Recognition of the RimO TRAM domain by a minibinder

A surface of short strands and loops, where charged side chains lie among aromatic rings and glycines, poses an awkward problem: its polar groups are already well served by water, and a binder must repay the cost of displacing it. The target here was such a site on the TRAM domain of the ribosomal protein uS12 methylthiotransferase RimO from Cytophaga hutchinsonii.

Target sequence: EKKIGNTYKVLFDRKEGGYFIGRTEHDSPEVDNEVMVSAKDQYVRIGDFANVKINDAAEFDLFGEIVK

Starting binder, a helical protein of 90 residues: QSKEEIAEIGIEAAIDLAKEFVNDKDTMKEFLKRFSEKLEDPEKAKELQKLIDADMPYEAMSTADEMVENGASDEEKIFFKQLMLELANQ

Co-folded model of the target and the binder:
Amino acid sequence: EKKIGNTYKVLFDRKEGGYFIGRTEHDSPEVDNEVMVSAKDQYVRIGDFANVKINDAAEFDLFGEIVK
Amino acid sequence: QSKEEIAEIGIEAAIDLAKEFVNDKDTMKEFLKRFSEKLEDPEKAKELQKLIDADMPYEAMSTADEMVENGASDEEKIFFKQLMLELANQ
Repeated sequence: EKKIGNTYKVLFDRKEGGYFIGRTEHDSPEVDNEVMVSAKDQYVRIGDFANVKINDAAEFDLFGEIVK
Repeated sequence: QSKEEIAEIGIEAAIDLAKEFVNDKDTMKEFLKRFSEKLEDPEKAKELQKLIDADMPYEAMSTADEMVENGASDEEKIFFKQLMLELANQ
């Protein structure tokens, strides 16, 4: 809900349906949903961390883009 | 860069060297197309080419990474690493 605009460190564990999908690391307890980044414009290797700025939220998923 | 030197480089290290150049879709499509054309399994080649044709090179790169990590021949691994090193030298 209030997560839009925040940046979280995400461990990516799979790709699915045109998205790279991961979960936040242990020290981000307020985020309990999977985090999705579109594979259309960005690349991340499965098994890697990246910092993700959240730009939208759905009932079960957060969406964002990888930032430096 | 001899084949022996390339064979000693890990897949992860080769990808890490190339990552700074991954934000150029057209260059990535060209390199992945070259990889798909050298794959021994025609079904794998078809899968990668579909993603490239759909303008999804980042998903194609992730898929190629999976193929190389799971069941690729030594020759396919060397060629993939060679392509990553060429991409990194752009």

All structures and outcomes below were computed, and none has been tested by experiment. Each mutant was made from, and compared with, the working design, meaning the best binder up to that point.

The first mutant was E12D+K19E, in the binder's second helix. Glu12 had formed a salt bridge with target Arg45, while Lys19 had no lasting contact. The rank was essentially unchanged, and the mutations were dropped. The mutant could not be placed reliably on the target, so whether the shorter acid kept the bridge was unclear.

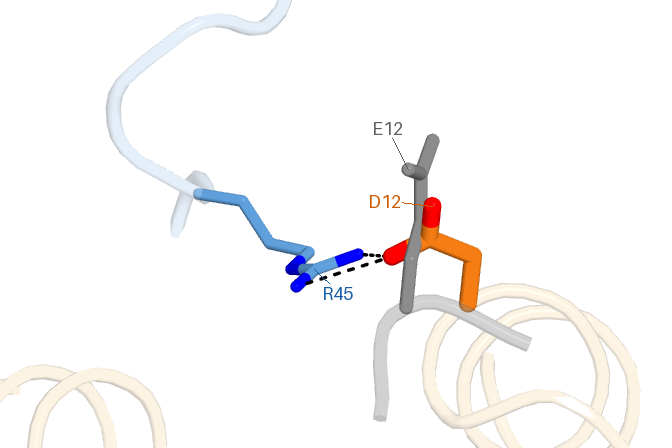
E12D beside target Arg45, with the old side chain in gray, the new one in orange and the target in blue. Here and below, any dashes link polar atoms that lie close in one sampled model; the text counts only contacts that most of the models share.

M61W enlarged a methionine in the fifth helix that rested against target Tyr43. Predicted binding stayed about level, and Met61 was retained. The tryptophan met the same tyrosine, and neighboring contacts were both gained and lost, suggesting that the larger ring offered no net benefit.

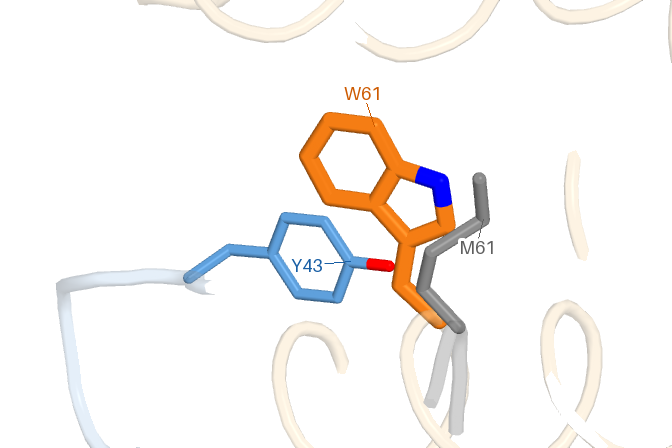
M61W and target Tyr43.

E59Y+E69L replaced two acids in that helix. Glu59 had lain against target Lys15, whereas Glu69 had no regular partner on the target. This mutant ranked higher and became the working design. Tyr59 spread across target Lys15, Glu16, Gly18 and Ala39, while Leu69 stayed out of the interface. A flat ring probably suited the backbone exposed around the glycine, although the two mutations were not tested separately.

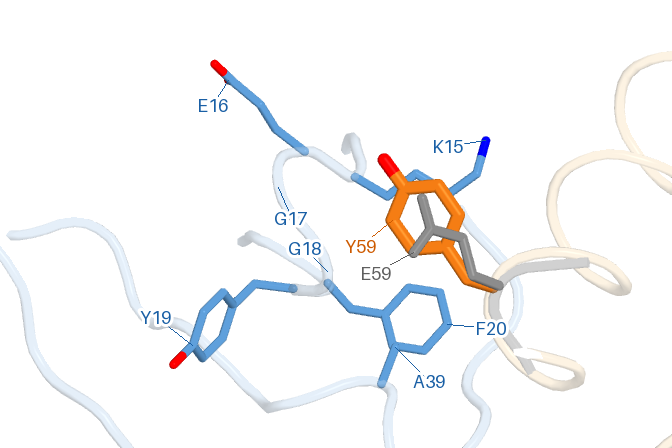
E59Y among target Lys15, Glu16, Gly18 and Ala39.

Q49I+Y59D exchanged that tyrosine for aspartate and also altered Gln49, a fourth-helix residue outside the interface. The pair was predicted to bind worse and was discarded. No dependable pose emerged, but a short acid would plausibly cover less surface than the ring and might be repelled by target Glu16.

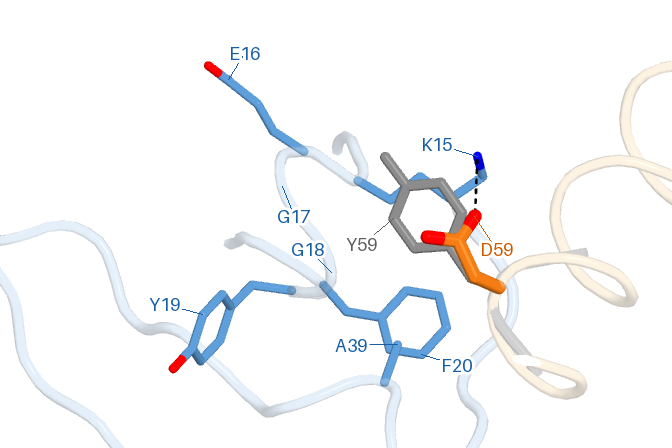
Y59D with target Lys15 through Phe20 and Ala39.

In I15L+S62Q, both original residues touched the target: Ile15 at Arg45, and Ser62 at Lys15 and Phe20. The mutant ranked far lower and was not kept. Its binding geometry was uncertain. Glutamine may have been too long for the space that serine occupied, though the differently branched leucine could also have contributed.

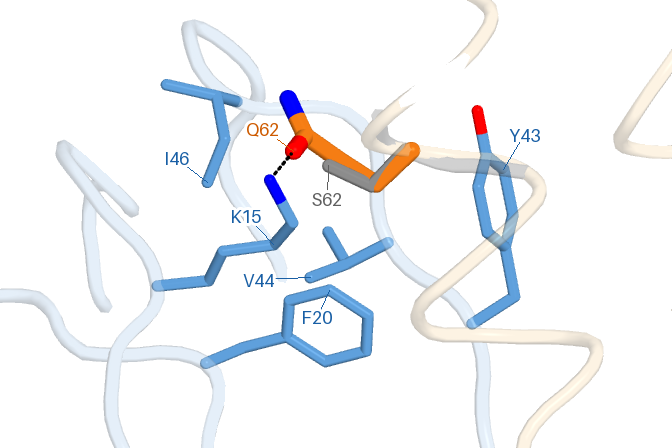
S62Q near target Lys15, Phe20 and Tyr43.

I15V alone removed one carbon from the isoleucine lying against target Arg45. Predicted binding was worse, so Ile15 stayed. Reduced contact with the arginine's hydrocarbon stem was a possible cause in this setting, but there was no trustworthy pose to support it.

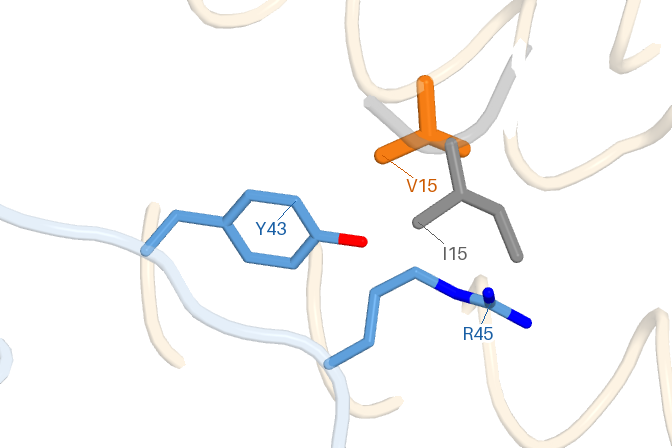
I15V near target Tyr43 and Arg45, with the old binder superimposed on the new pose.

Y59E restored the original glutamate in place of the ring that covered target Lys15, Glu16, Gly18 and Ala39. It ranked lower, gave no clear docking arrangement and was set aside. Because Leu69 was still present, this comparison isolated the value of Tyr59, which probably lay in its broader contact.

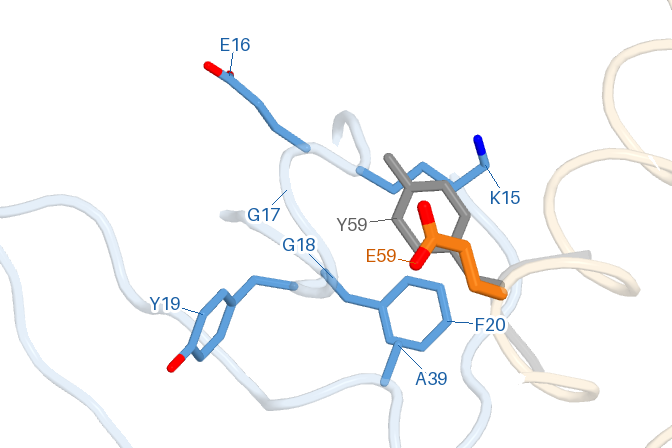
Y59E facing target Lys15, Glu16, Gly18 and Ala39.

E12D+Y59E repeated that reversal while shortening Glu12, which held target Arg45 through a salt bridge and a backbone hydrogen bond. The result ranked about the same as the working design, which remained in place. Glu59 touched only target Lys15, while binder Asp12 and Asp65 both formed salt bridges with target Arg45. Since Y59E alone had ranked lower, Asp12 appeared to compensate, perhaps through better charge pairing around the arginine.

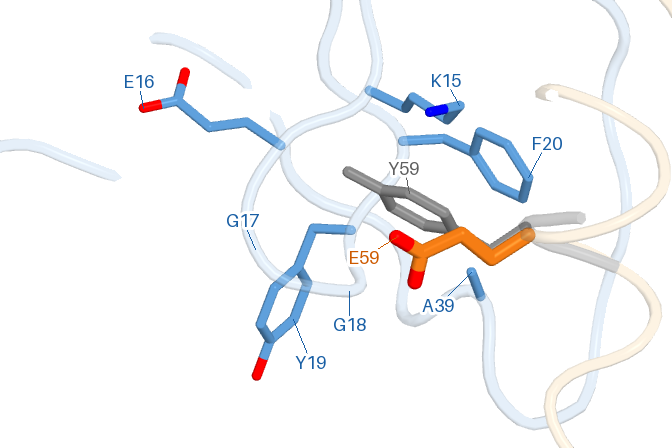
Y59E in the double mutant, with target Lys15 through Phe20 and Ala39.

S62A removed the hydroxyl from the serine next to target Lys15 and Phe20. The mutant was predicted to bind better and was carried forward. Ala62 kept both contacts, and binder Tyr59 gained a hydrogen bond to the backbone of target Glu16. A small nonpolar group likely fitted best against the phenyl ring and lysine stem, consistent with the poor showing of the mutant containing Gln62.

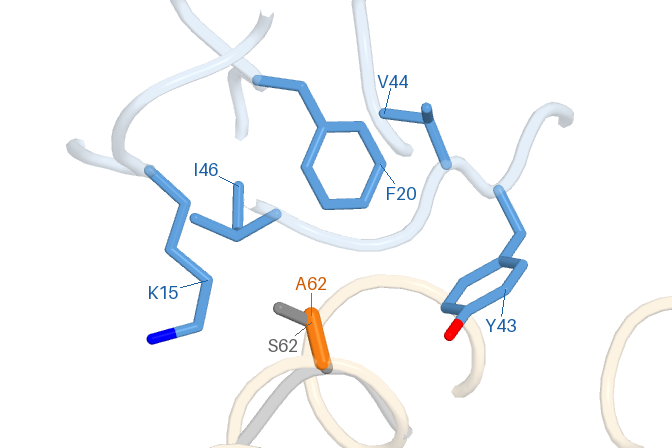
S62A beside target Lys15, Phe20 and Tyr43.

K44F+Y59D changed binder Lys44, which had no persistent target contact, along with Tyr59, which by then also hydrogen bonded to the backbone of target Glu16 and Gly17. The rank fell sharply, and neither mutation was retained. The pose was unresolved, but loss of the ring and its hydrogen bonds was the likelier cause, since both mutants carrying Asp59 had ranked lower.

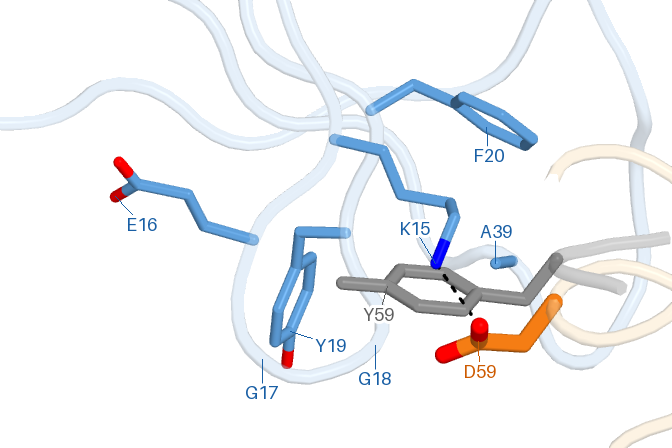
Y59D near target Lys15, Glu16, Gly17, Gly18 and Ala39.

E12D+I15V shortened two side chains that met target Arg45, the salt-bridging glutamate and the nonpolar isoleucine. Together they ranked slightly higher and entered the working design. Asp12 kept the bridge and Val15 still touched the arginine. Binder Asp65 gained its own bridge to it, and binder Lys25 gained a hydrogen bond to the backbone of target Lys40, while some other contacts with target Arg45 and Tyr43 disappeared. Valine had been unfavorable on its own, so its effect seemed to depend on Asp12, the newly acquired Ala62, or both.

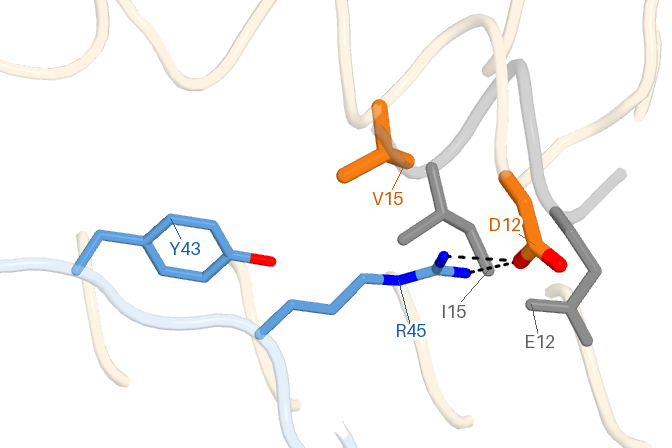
E12D+I15V with target Tyr43 and Arg45.

K3L+G10S altered the first helix and the following loop, where neither old residue engaged the target consistently. Predicted binding was slightly better, and both mutations were kept. The new residues also lay outside the interface, and binder Val22 lost its contact with target Tyr43. The contacts did not explain the small gain.

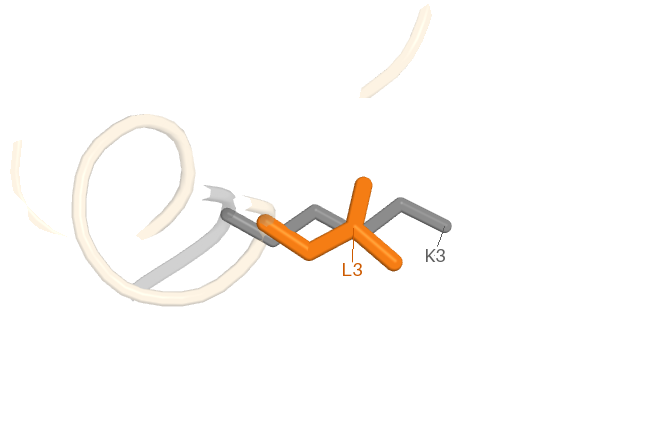
K3L, with no target residue near enough to be drawn.

Y58N put a small amide in place of the fifth-helix tyrosine that lay along target Lys40, Asp41, Gln42 and Tyr43. This mutant was predicted to bind far worse, and Tyr58 stayed. Asn58 hydrogen bonded to the backbone of target Ala39 and Gln42, but binder Lys25 lost its links to target Lys40 and Asp41. The new hydrogen bonds apparently could not replace a broad aromatic surface against this loop.

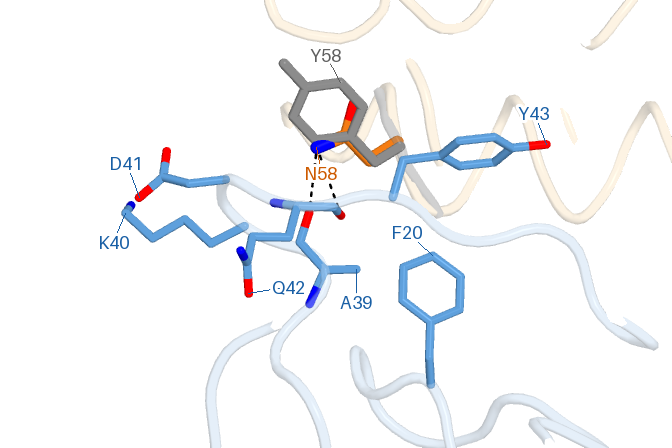
Y58N with target Phe20 and Ala39 through Tyr43.

L87F enlarged a sixth-helix leucine that had no stable contact with the target. The mutant ranked higher and was adopted. Phe87 also stayed clear of the interface, but binder Val22 regained target Tyr43, binder Met56 met target Lys40, and binder Asp16 no longer sat near the like charge of target Asp48. Binder Lys19 lost its contacts with target Tyr43 and Asp48. Altered packing within the binder may have adjusted its binding face, though no direct contact accounted for the result.

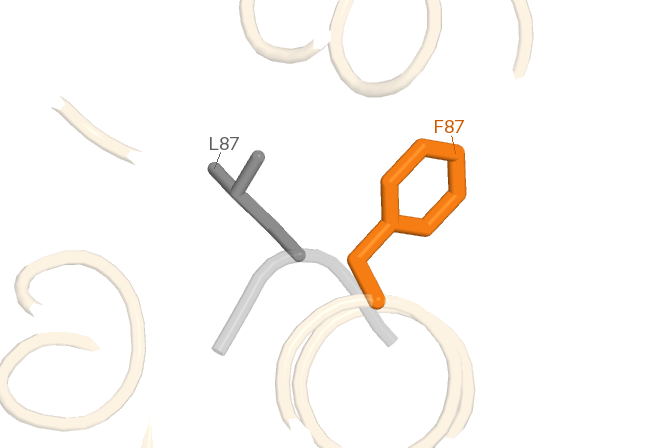
L87F, with no target residue within drawing range.

That mutant was the best design overall. It carried K3L+G10S+E12D+I15V+E59Y+S62A+E69L+L87F, ranked far higher than the starting binder and had a confidently predicted interface.

Final sequence: QSLEEIAEISIDAAVDLAKEFVNDKDTMKEFLKRFSEKLEDPEKAKELQKLIDADMPYYAMATADEMVLNGASDEEKIFFKQLMLEFANQ

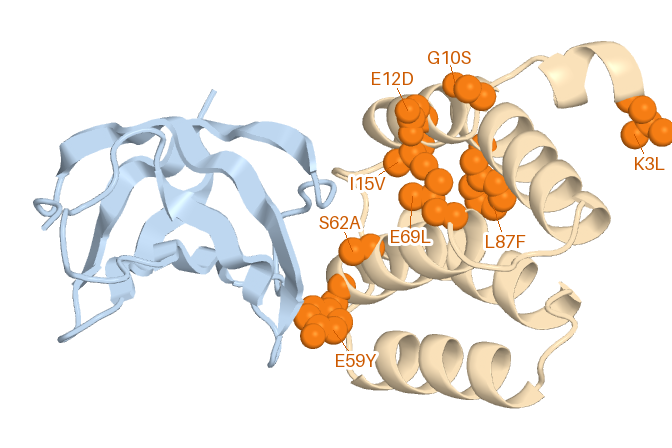
The final complex, with the target in pale blue, the binder in pale orange and side chains that differ from the start as orange spheres.

For this target, the predictions favored adjacent tyrosines on the binder's fifth helix: Tyr58 against target Phe20 and the Lys40 to Tyr43 loop, and Tyr59 across target Lys15 to Gly18, hydrogen bonding to the backbone. They favored a small nonpolar residue at binder position 62, against target Lys15 and Phe20. At position 61, methionine served as well as tryptophan against target Tyr43.

Around this center, the modelled interface paired charges. Binder Asp12 and Asp65 bridged to target Arg45, with Val15 alongside, a valine favored only in the presence of Asp12 and Ala62. Binder Glu66, Asp55 and Lys25 paired with target Lys15, Lys40 and Asp41, respectively, though these pairs were never probed by mutation. The predictions argued against trading either tyrosine for a smaller polar or acidic side chain, against shortening position 15 in isolation and, less certainly, against a long side chain at position 62.